# Designing a minibinder against a sigma factor 70 region 4 protein

A tryptophan near the end of the target chain marks this binding site, its broad ring offering a surface among leucines and charged side chains. The target is an RNA polymerase sigma factor 70 region 4 type 2 domain-containing protein, and the binder is a three-helix design of 67 residues.

Target sequence: MTDVSDNLLEPGLREAAAGDARAWRVLVERHHARLRRMAGLRLDPRLRGRVDPSDVLQEAYLDAARRLPEYLEAPPLPFFLWLRQLVGTRLAKAHRAHLGTAARDVRREARPEPAPAASSVALAEHLTAAGPRPSEAAARQELRDRLRAALDEMDPIDREVLALRHFEQLTNAEIARTLGLADGTASKRYVRALERLQDILAADPGLIDGWLT

Starting binder: SIPQIKIIYLLKYVQYGDDPKARKLLDEFKSKFQKIMKEAGSVDEETEKKLQKLLDKFEKEFDKLLQ

Folding the sequences together gives this model.
């Protein structure tokens, strides 16, 4: 039985694989905001000006369109996660090409590879530094700086879970698939990551309480 | 837990506090959070359940906004 998973597929996939350009455009647009956040988050800041995250995304979308009939025969992942994997592979390639001398040898591997880790610097850039008023801007900058420092202190595994959940807006199920975790483990990792962030920020309890009370 | 709820709010506030639609959701959450805390007087299991339900609804609405 080759067709049971087809009933669970995202709407529009079969039409797009058959060449329906509008169906493809709708599929891409549905996921684009999350993938753009992912690409911006995971592109090394040193590559700005040399690599545009939008170009990485467009290349990944072209790859996906070409591979879509193969994907539908045996989907290895839900469509969003499969597309995200292609974006991650393109990001990893860009990092090797521009940040390492050995990576200049442009080699195409058939296998997907992990997206680059989100650095605390890149995560902090997705925390806005300015508000509309000088006094509000100063307070938000202080909070941003403290959150950046806390993210720097975190174990990389905990930081990655926060990046996936809060910056890329993956569900806990999507996180589990992305990180190769058992059911329920992603939720526990997320709670642990929040506890670690709380412990780091506890040195200034007025910082946390002042924003909700 | 309540400190975790506060951290989730702070992360969203610093990320999206300049977006008018996101700010409206953030302000609504803050207002309801403060009301629950004031009415409770002290934090017990019932209060934490109310706050968790509030957080769940808030995160759903926020995720829809960002999609």
């Amino acid at each position: 039985m080759t067709d049971v998973s087809d009933n669970l597929l995202e709407p529009g996939l079969r039409e797009a694989a058959a060449g329906d350009a509008r169906a493809w455009r709708v599929l891409v647009e549905r996921h684009h905001a999350r993938l753009r956040r992912m690409a911006g988050l995971r592109l090394d800041p040193r590559l700005r000006g040399r690599v545009d995250p939008s170009d990485v995304l467009q290349e990944a979308y072209l790859d996906a369109a070409r591979r879509l009939p193969e994907y539908l025969e045996a989907p290895p992942l839900p469509f969003f996660l499969w597309l995200r994997q292609l974006v991650g592979t393109r990001l990893a390639k860009a990092h090797r090409a521009h940040l390492g001398t050995a990576a200049r040898d442009v080699r195409r591997e058939a296998r997907p590879e992990p997206a680059p880790a989100a650095s605390s610097v890149a995560l902090a850039e997705h925390l806005t530094a300015a508000g509309p008023r000088p006094s509000e801007a100063a307070a938000r900058q202080e909070l941003r700086d403290r959150l950046r420092a806390a993210l720097d202190e975190m174990d990389p595994i905990d930081r990655e879970v926060l990046a996936l959940r809060h910056f890329e807006q993956l569900t806990n199920a999507e996180i589990a698939r992305t990180l190769g975790l058992a059911d329920g483990t992603a939720s526990k990792r997320y709670v642990r990551a929040l506890e670690r962030l709380q412990d780091i920020l506890a040195a200034d309890p007025g910082l946390i309480d002042g924003w909700l009370t | 837990s309540i400190p975790q709820i506060k951290i989730i709010y702070l992360l969203k506030y610093v990320q999206y506090g300049d977006d008018p639609k996101a700010r409206k959701l953030l302000d609504e959450f803050k207002s309801k959070f403060q009301k629950i805390m004031k009415e409770a007087g002290s934090v017990d299991e019932e209060t934490e359940k109310k706050l968790q339900k509030l957080l769940d609804k808030f995160e759903k609405e926020f995720d829809k906004l960002l999609q």

Every structure and outcome here is a computed prediction, with no binding measurement behind it.

Binder helix 1 supplies most of the starting interface, touching the target's Trp211, Leu143, His166 and Leu194. Helix 2 meets the target's tail, and helix 3 reaches Arg165 and Gln169. Residues numbered above 67 belong to the target, and lower numbers are the binder's unless stated otherwise. Each candidate is made from the running best and compared with it.

## Helix 1 and the target's nonpolar surface

What happens when P3G and K12D enter helix 1 together?

Result: The candidate scores far below the starting design. Pro3 rests against Gln198 and Lys12 only grazes His166, but the mutant cannot be placed reliably on the target. Glycine may loosen the start of the helix, or the charge reversal may be costly; the two effects cannot be separated.

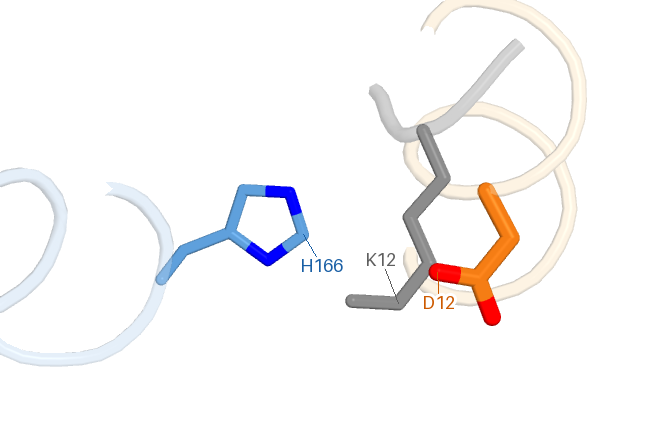
K12D beside target His166, with the old side chain gray, the new one orange and the target's residues blue. Each close-up shows one of several predicted models, with close polar atoms joined by dashes; the text goes by what most predictions agree on, which may be fewer bonds.

How does L10M, in the middle of helix 1, fare alone?

Result: It is much less likely to bind, by the model. Leu10 sits against Leu143, Ile208 and Trp211, whereas the methionine version has no dependable pose. Both side chains are hydrophobic, so the longer, more flexible shape may be the difficulty in this particular sequence.

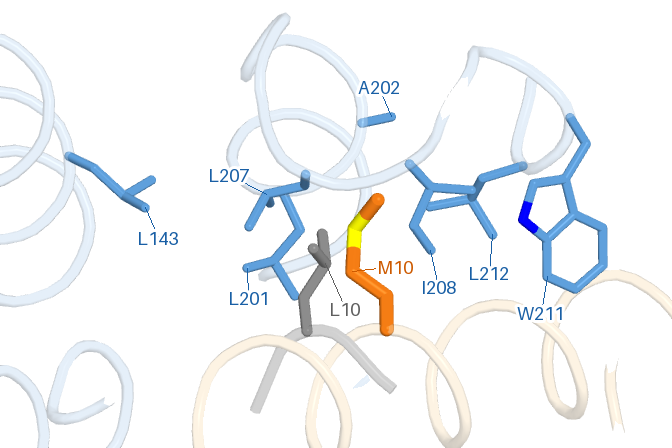
L10M among target Leu143, Ile208 and Trp211.

What about I7L in helix 1 with F33Q in helix 2?

Result: This is a poorer predicted binder, and the starting design stays. Leu7 keeps the contacts of Ile7 with Leu197 and Gln198 and adds Leu194. Gln33 still touches Leu212, though a polar amide is probably a weaker partner for leucine than a phenyl ring. Gln4 gains hydrogen bonds, so the contacts give no simple explanation.

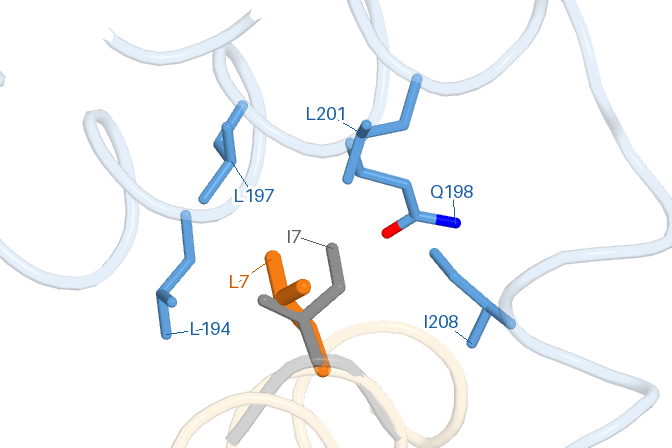
I7L with target Leu194, Leu197 and Gln198.

What follows from pairing L10M with Q15I, farther along helix 1?

Result: The pair scores far above the starting design, and both mutations are carried forward. Met10 touches Leu147 in place of Ile208, keeping Leu143 and Trp211. Gln15 lay against Leu127 and Phe167 and hydrogen-bonded to the His166 backbone; Ile15 packs against His166 and Phe167, while Tyr16 takes up a bond to that backbone.

Only Q15I separates this candidate from L10M alone, so isoleucine makes the difference when Met10 is present, plausibly by giving the two target rings a nonpolar partner. Whether methionine itself helps remains unknown.

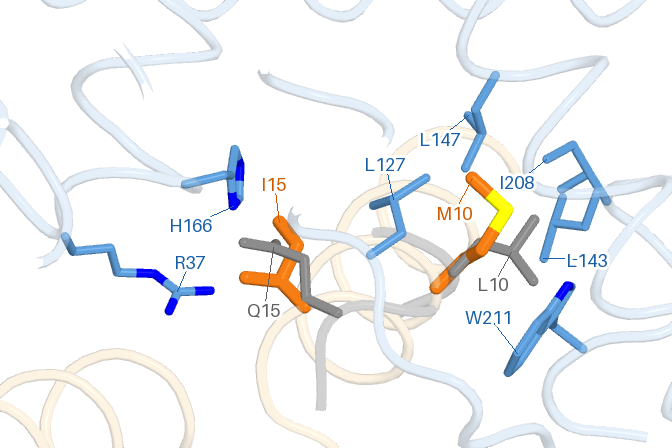
Q15I and L10M with target Leu143, Leu147, His166 and Trp211.

How does the design respond to I7V with D18A, in the loop after helix 1?

Result: It becomes a much poorer predicted binder. In the running best, Ile7 reaches Leu197, Gln198 and Ile208, and Asp18 touches Thr128. With both shortened, no convincing complex emerges. Lost packing at either position could be responsible.

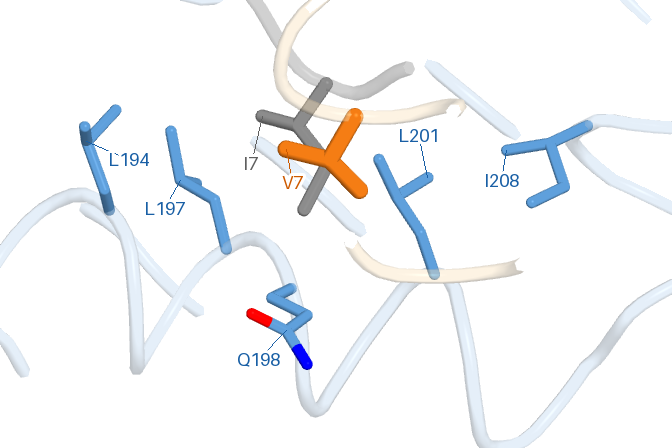
I7V near target Leu197, Gln198 and Ile208.

Where do Q4L and M10V, both in helix 1, leave the design?

Result: It scores about level with the running best, and neither mutation is kept. Leu4 retains Leu194 and adds Glu195. Val10 holds on to Leu143 and Trp211, exchanging Leu147 for Ile208. With Ile15 and Leu4 present, position 10 appears to accept a smaller hydrophobic residue.

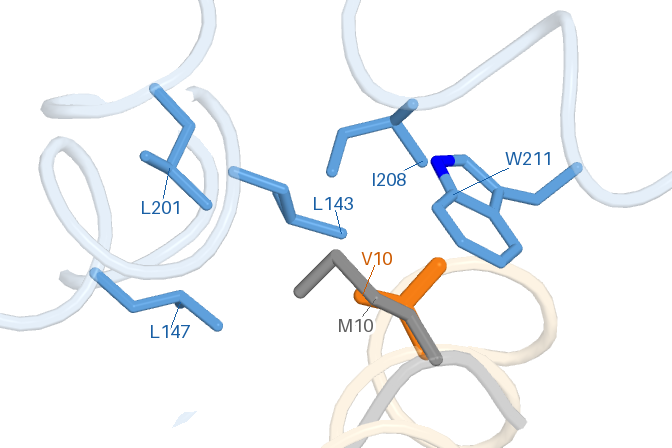
M10V among target Leu143, Leu147, Ile208 and Trp211.

## The far end of helix 1 and the target's tail

What is the effect of I15A with Q67W, at the binder's C-terminus?

Result: By the model, binding is far less likely. Ala15 still touches Phe167 and makes a backbone hydrogen bond to target Arg37, but lacks isoleucine's packing against His166. Gln67 only brushed target Arg30 and Arg34, and Trp67 finds no lasting partner. Alanine may be too small here, although the tryptophan could share the blame.

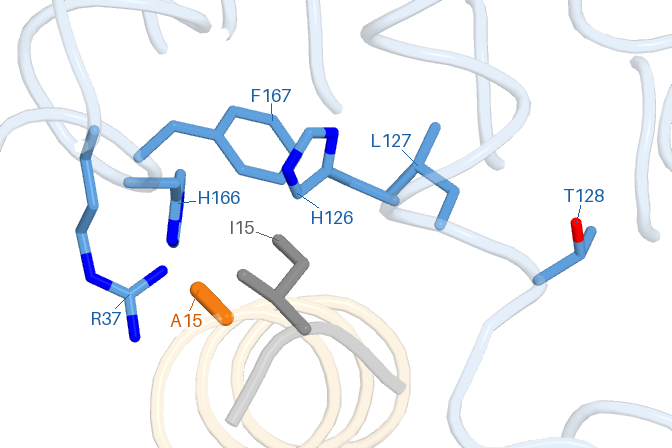
I15A with target Arg37, His166 and Phe167.

Suppose V14K in helix 1 comes with D63A in helix 3: what then?

Result: The candidate scores far below the running best. Val14 touches Trp211 and hydrogen-bonds through its backbone to Thr128, while Lys14 merely leans on Leu127. Ala63 gives up the salt bridge between Asp63 and Arg165. A charge in nonpolar surroundings and a lost charge pair are both plausible costs.

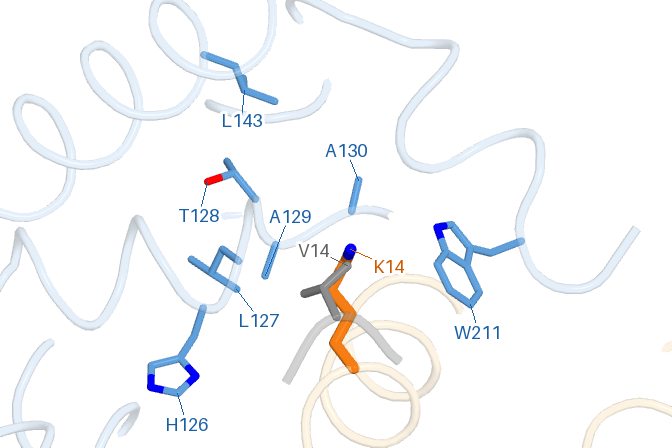
V14K beside target Leu127, Thr128 and Trp211.

How do K6Y and I15Q behave together in helix 1?

Result: They give a far poorer predicted binder, with no trustworthy pose. Lys6 lies along Ile208 and Leu212 and forms a salt bridge with Asp209, which tyrosine cannot do. Replacing Ile15 against His166 and Phe167 also restores the Met10 and Gln15 combination that fared badly earlier, so the drop says little about tyrosine itself.

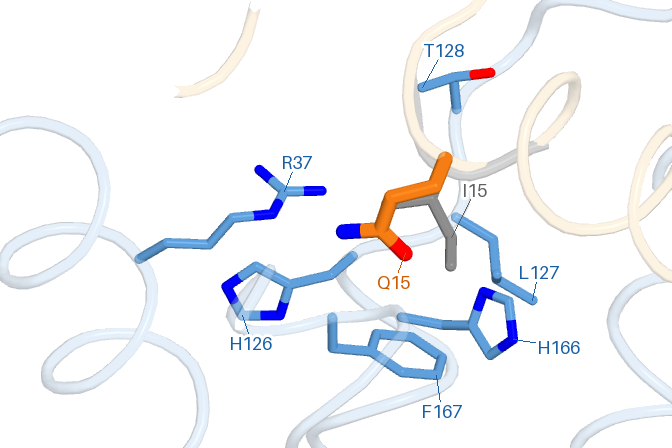
I15Q near target His166 and Phe167, with the variant laid onto the earlier design's pose.

What do Y9F in helix 1 and Q34R in helix 2 do?

Result: The model makes this candidate much less likely to bind. Tyr9 contacts Trp211 and Leu212, and Gln34 hydrogen-bonds to the Thr213 backbone. Both mutations thus alter residues facing the target's tail, but the new placement is too uncertain to show whether the missing hydroxyl or the added charge matters.

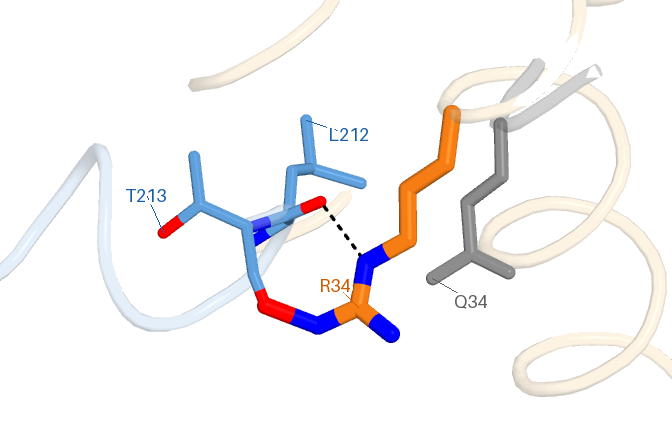
Q34R beside target Leu212 and Thr213.

## The edges of helix 1

Does Q4I, near the start of helix 1, change the prediction?

Result: The candidate scores about the same and is set aside. Like leucine before it, Ile4 keeps glutamine's contact with Leu194 and adds Glu195. Extra hydrophobicity here seems to bring little.

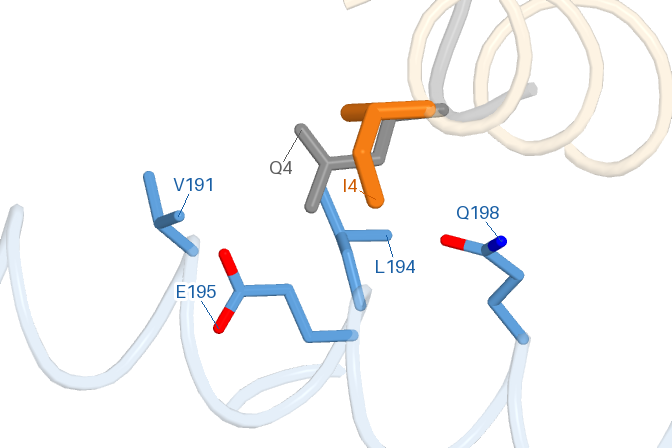
Q4I with target Leu194 and Glu195.

What comes of Y13F, which removes a hydroxyl from helix 1?

Result: It is a much poorer predicted binder. Tyr13 lies against Ala130, Gly131 and Trp211, and Phe13 loses Gly131. The backbone-to-backbone hydrogen bond between Val14 and Thr128 also disappears, along with some packing by Ile7 and Met10. The hydroxyl may help seat the helix against this target loop, though it makes no hydrogen bond to the target in the running best.

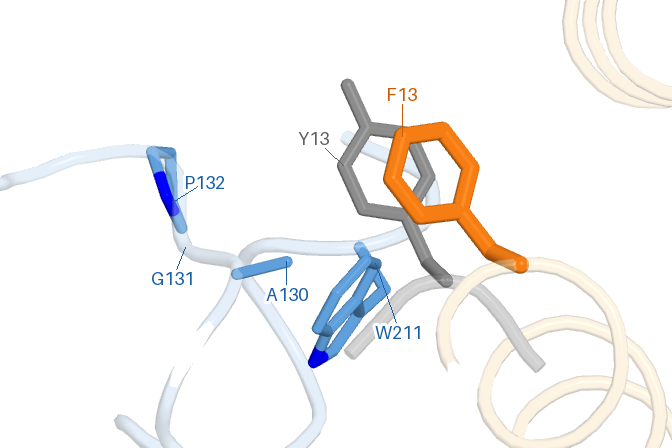
Y13F with target Ala130, Gly131 and Trp211.

And K12I, one residue earlier?

Result: Binding is about as likely as before, by the model, so Lys12 stays. That lysine sits near the like charge of Arg165, whereas Ile12 only skims His166. Removing the possible repulsion brings no evident gain, perhaps because this position is peripheral.

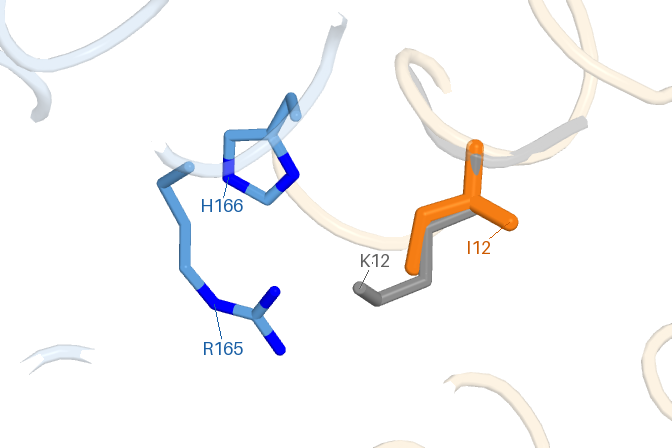
K12I near target Arg165 and His166.

## Around the target's Leu212, His166 and Gln169

How does F33W in helix 2 combine with E59A in helix 3?

Result: The combination scores far below the running best. Phe33 rests on Leu212 and Glu59 forms a salt bridge with Arg165, while the mutant has no well-defined binding position. The larger ring may fit badly, or the missing negative charge may matter.

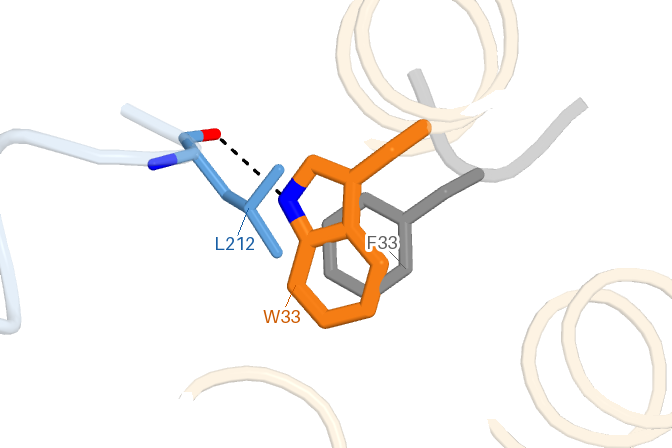
F33W beside target Leu212.

What does I15P do near the end of helix 1?

Result: It leaves the design far less likely to bind, by the model. Pro15 touches His166 and Phe167 as isoleucine does, but the binder shifts, losing the Gln4 contact with Leu194 and the Lys6 salt bridge. Proline lacks a backbone amide hydrogen and probably distorts the helix.

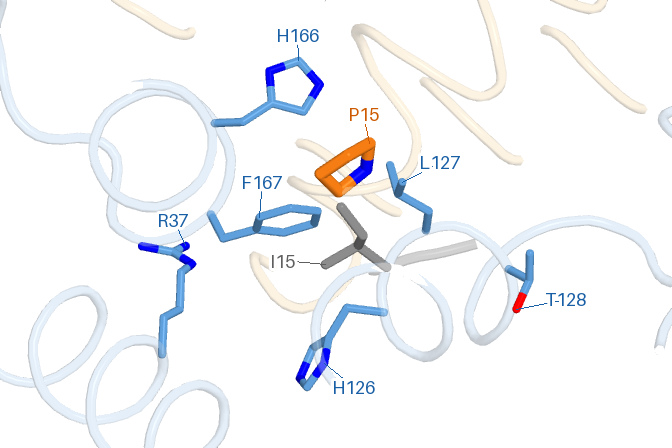
I15P with target His166 and Phe167.

What if I8R in helix 1 accompanies F33E in helix 2?

Result: The design is a far poorer predicted binder. Ile8 spans His166 and Leu194, but Arg8 keeps only Leu194. Glu33 loses the hold Phe33 has on Leu212. Each mutation puts a charge where a nonpolar side chain was packing, so either could contribute.

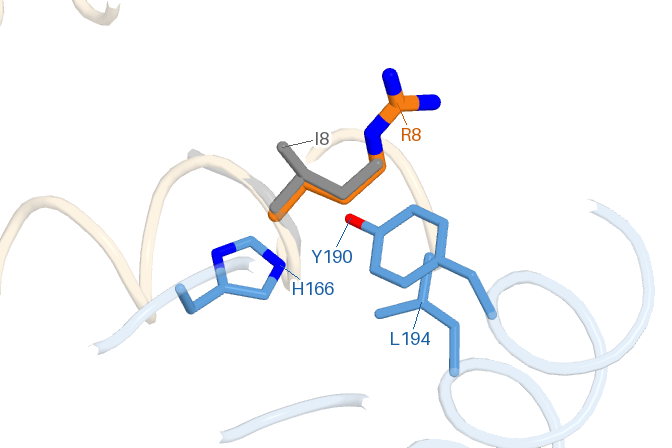
I8R among target His166, Tyr190 and Leu194.

How does K30A in helix 2 turn out?

Result: It scores above the running best and takes its place. Lys30 packs against Leu212, which Ala30 hardly reaches. Meanwhile, Lys6 trades its salt bridge for hydrogen bonds to the Asp209 and Trp211 backbones and gains packing against Trp211. The smaller residue may let the target's tail settle against helix 1.

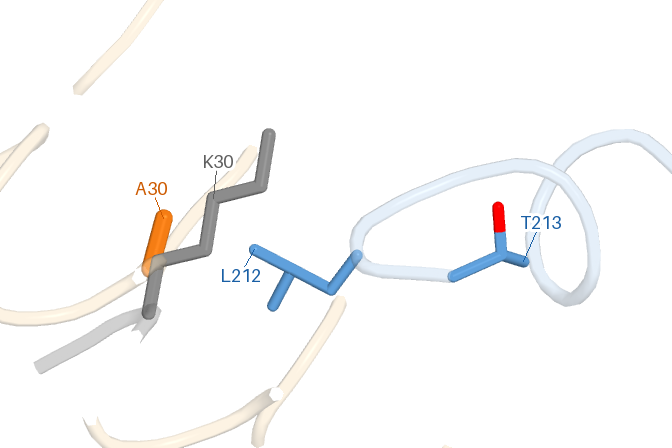
K30A near target Leu212 and Thr213.

What difference does Q67I make at the binder's C-terminus?

Result: It is a comparable predicted binder, and the mutation is not kept. Gln67 touches target Arg34, while Ile67 instead hydrogen-bonds through its backbone to Gln169. That bond does not use the new side chain, which may be why isoleucine adds little.

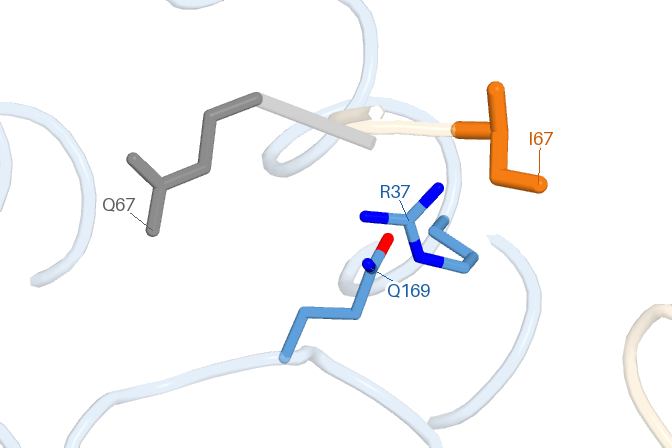
Q67I near target Arg37 and Gln169, with the old binder laid onto the new pose.

## The interface as a whole

The overall best design carries L10M, Q15I and K30A. It scores far above the start, and its interface is predicted with confidence.

Final binder: SIPQIKIIYMLKYVIYGDDPKARKLLDEFASKFQKIMKEAGSVDEETEKKLQKLLDKFEKEFDKLLQ

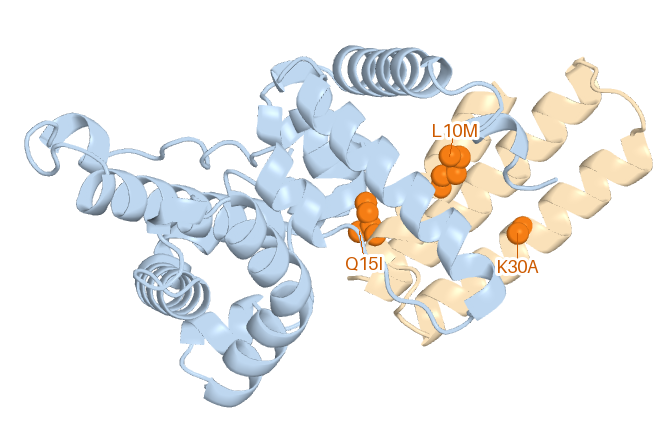
The final complex, with the target pale blue, the binder pale orange and the side chains changed by L10M, Q15I and K30A as orange spheres.

The predictions favor an unbroken helix with a hydrophobic face. Ile7, Ile8 and Leu11 cover the surface around Leu194, Leu197 and His166, while Met10 and Val14 meet Leu143. Position 10 suits a nonpolar side chain, with the choice depending on the rest of the sequence. The clearest preferences are isoleucine at 15 against His166 and Phe167, tyrosine over phenylalanine at 13 beside Trp211, and alanine over lysine at 30. In the final model, Tyr13 also hydrogen-bonds to Glu136.

Around that core, the favored design keeps Lys6, Tyr9, Phe33 and Gln34 against the target's tail, and acidic Glu59 and Asp63 beside Arg165, although these were only changed in paired mutations. Positions 4, 12 and 67 tolerate isoleucine without predicted gain. The predictions argue against proline at 15 and, less directly, against shrinking Ile7 or Ile15 or placing charges at 8, 14 and 33.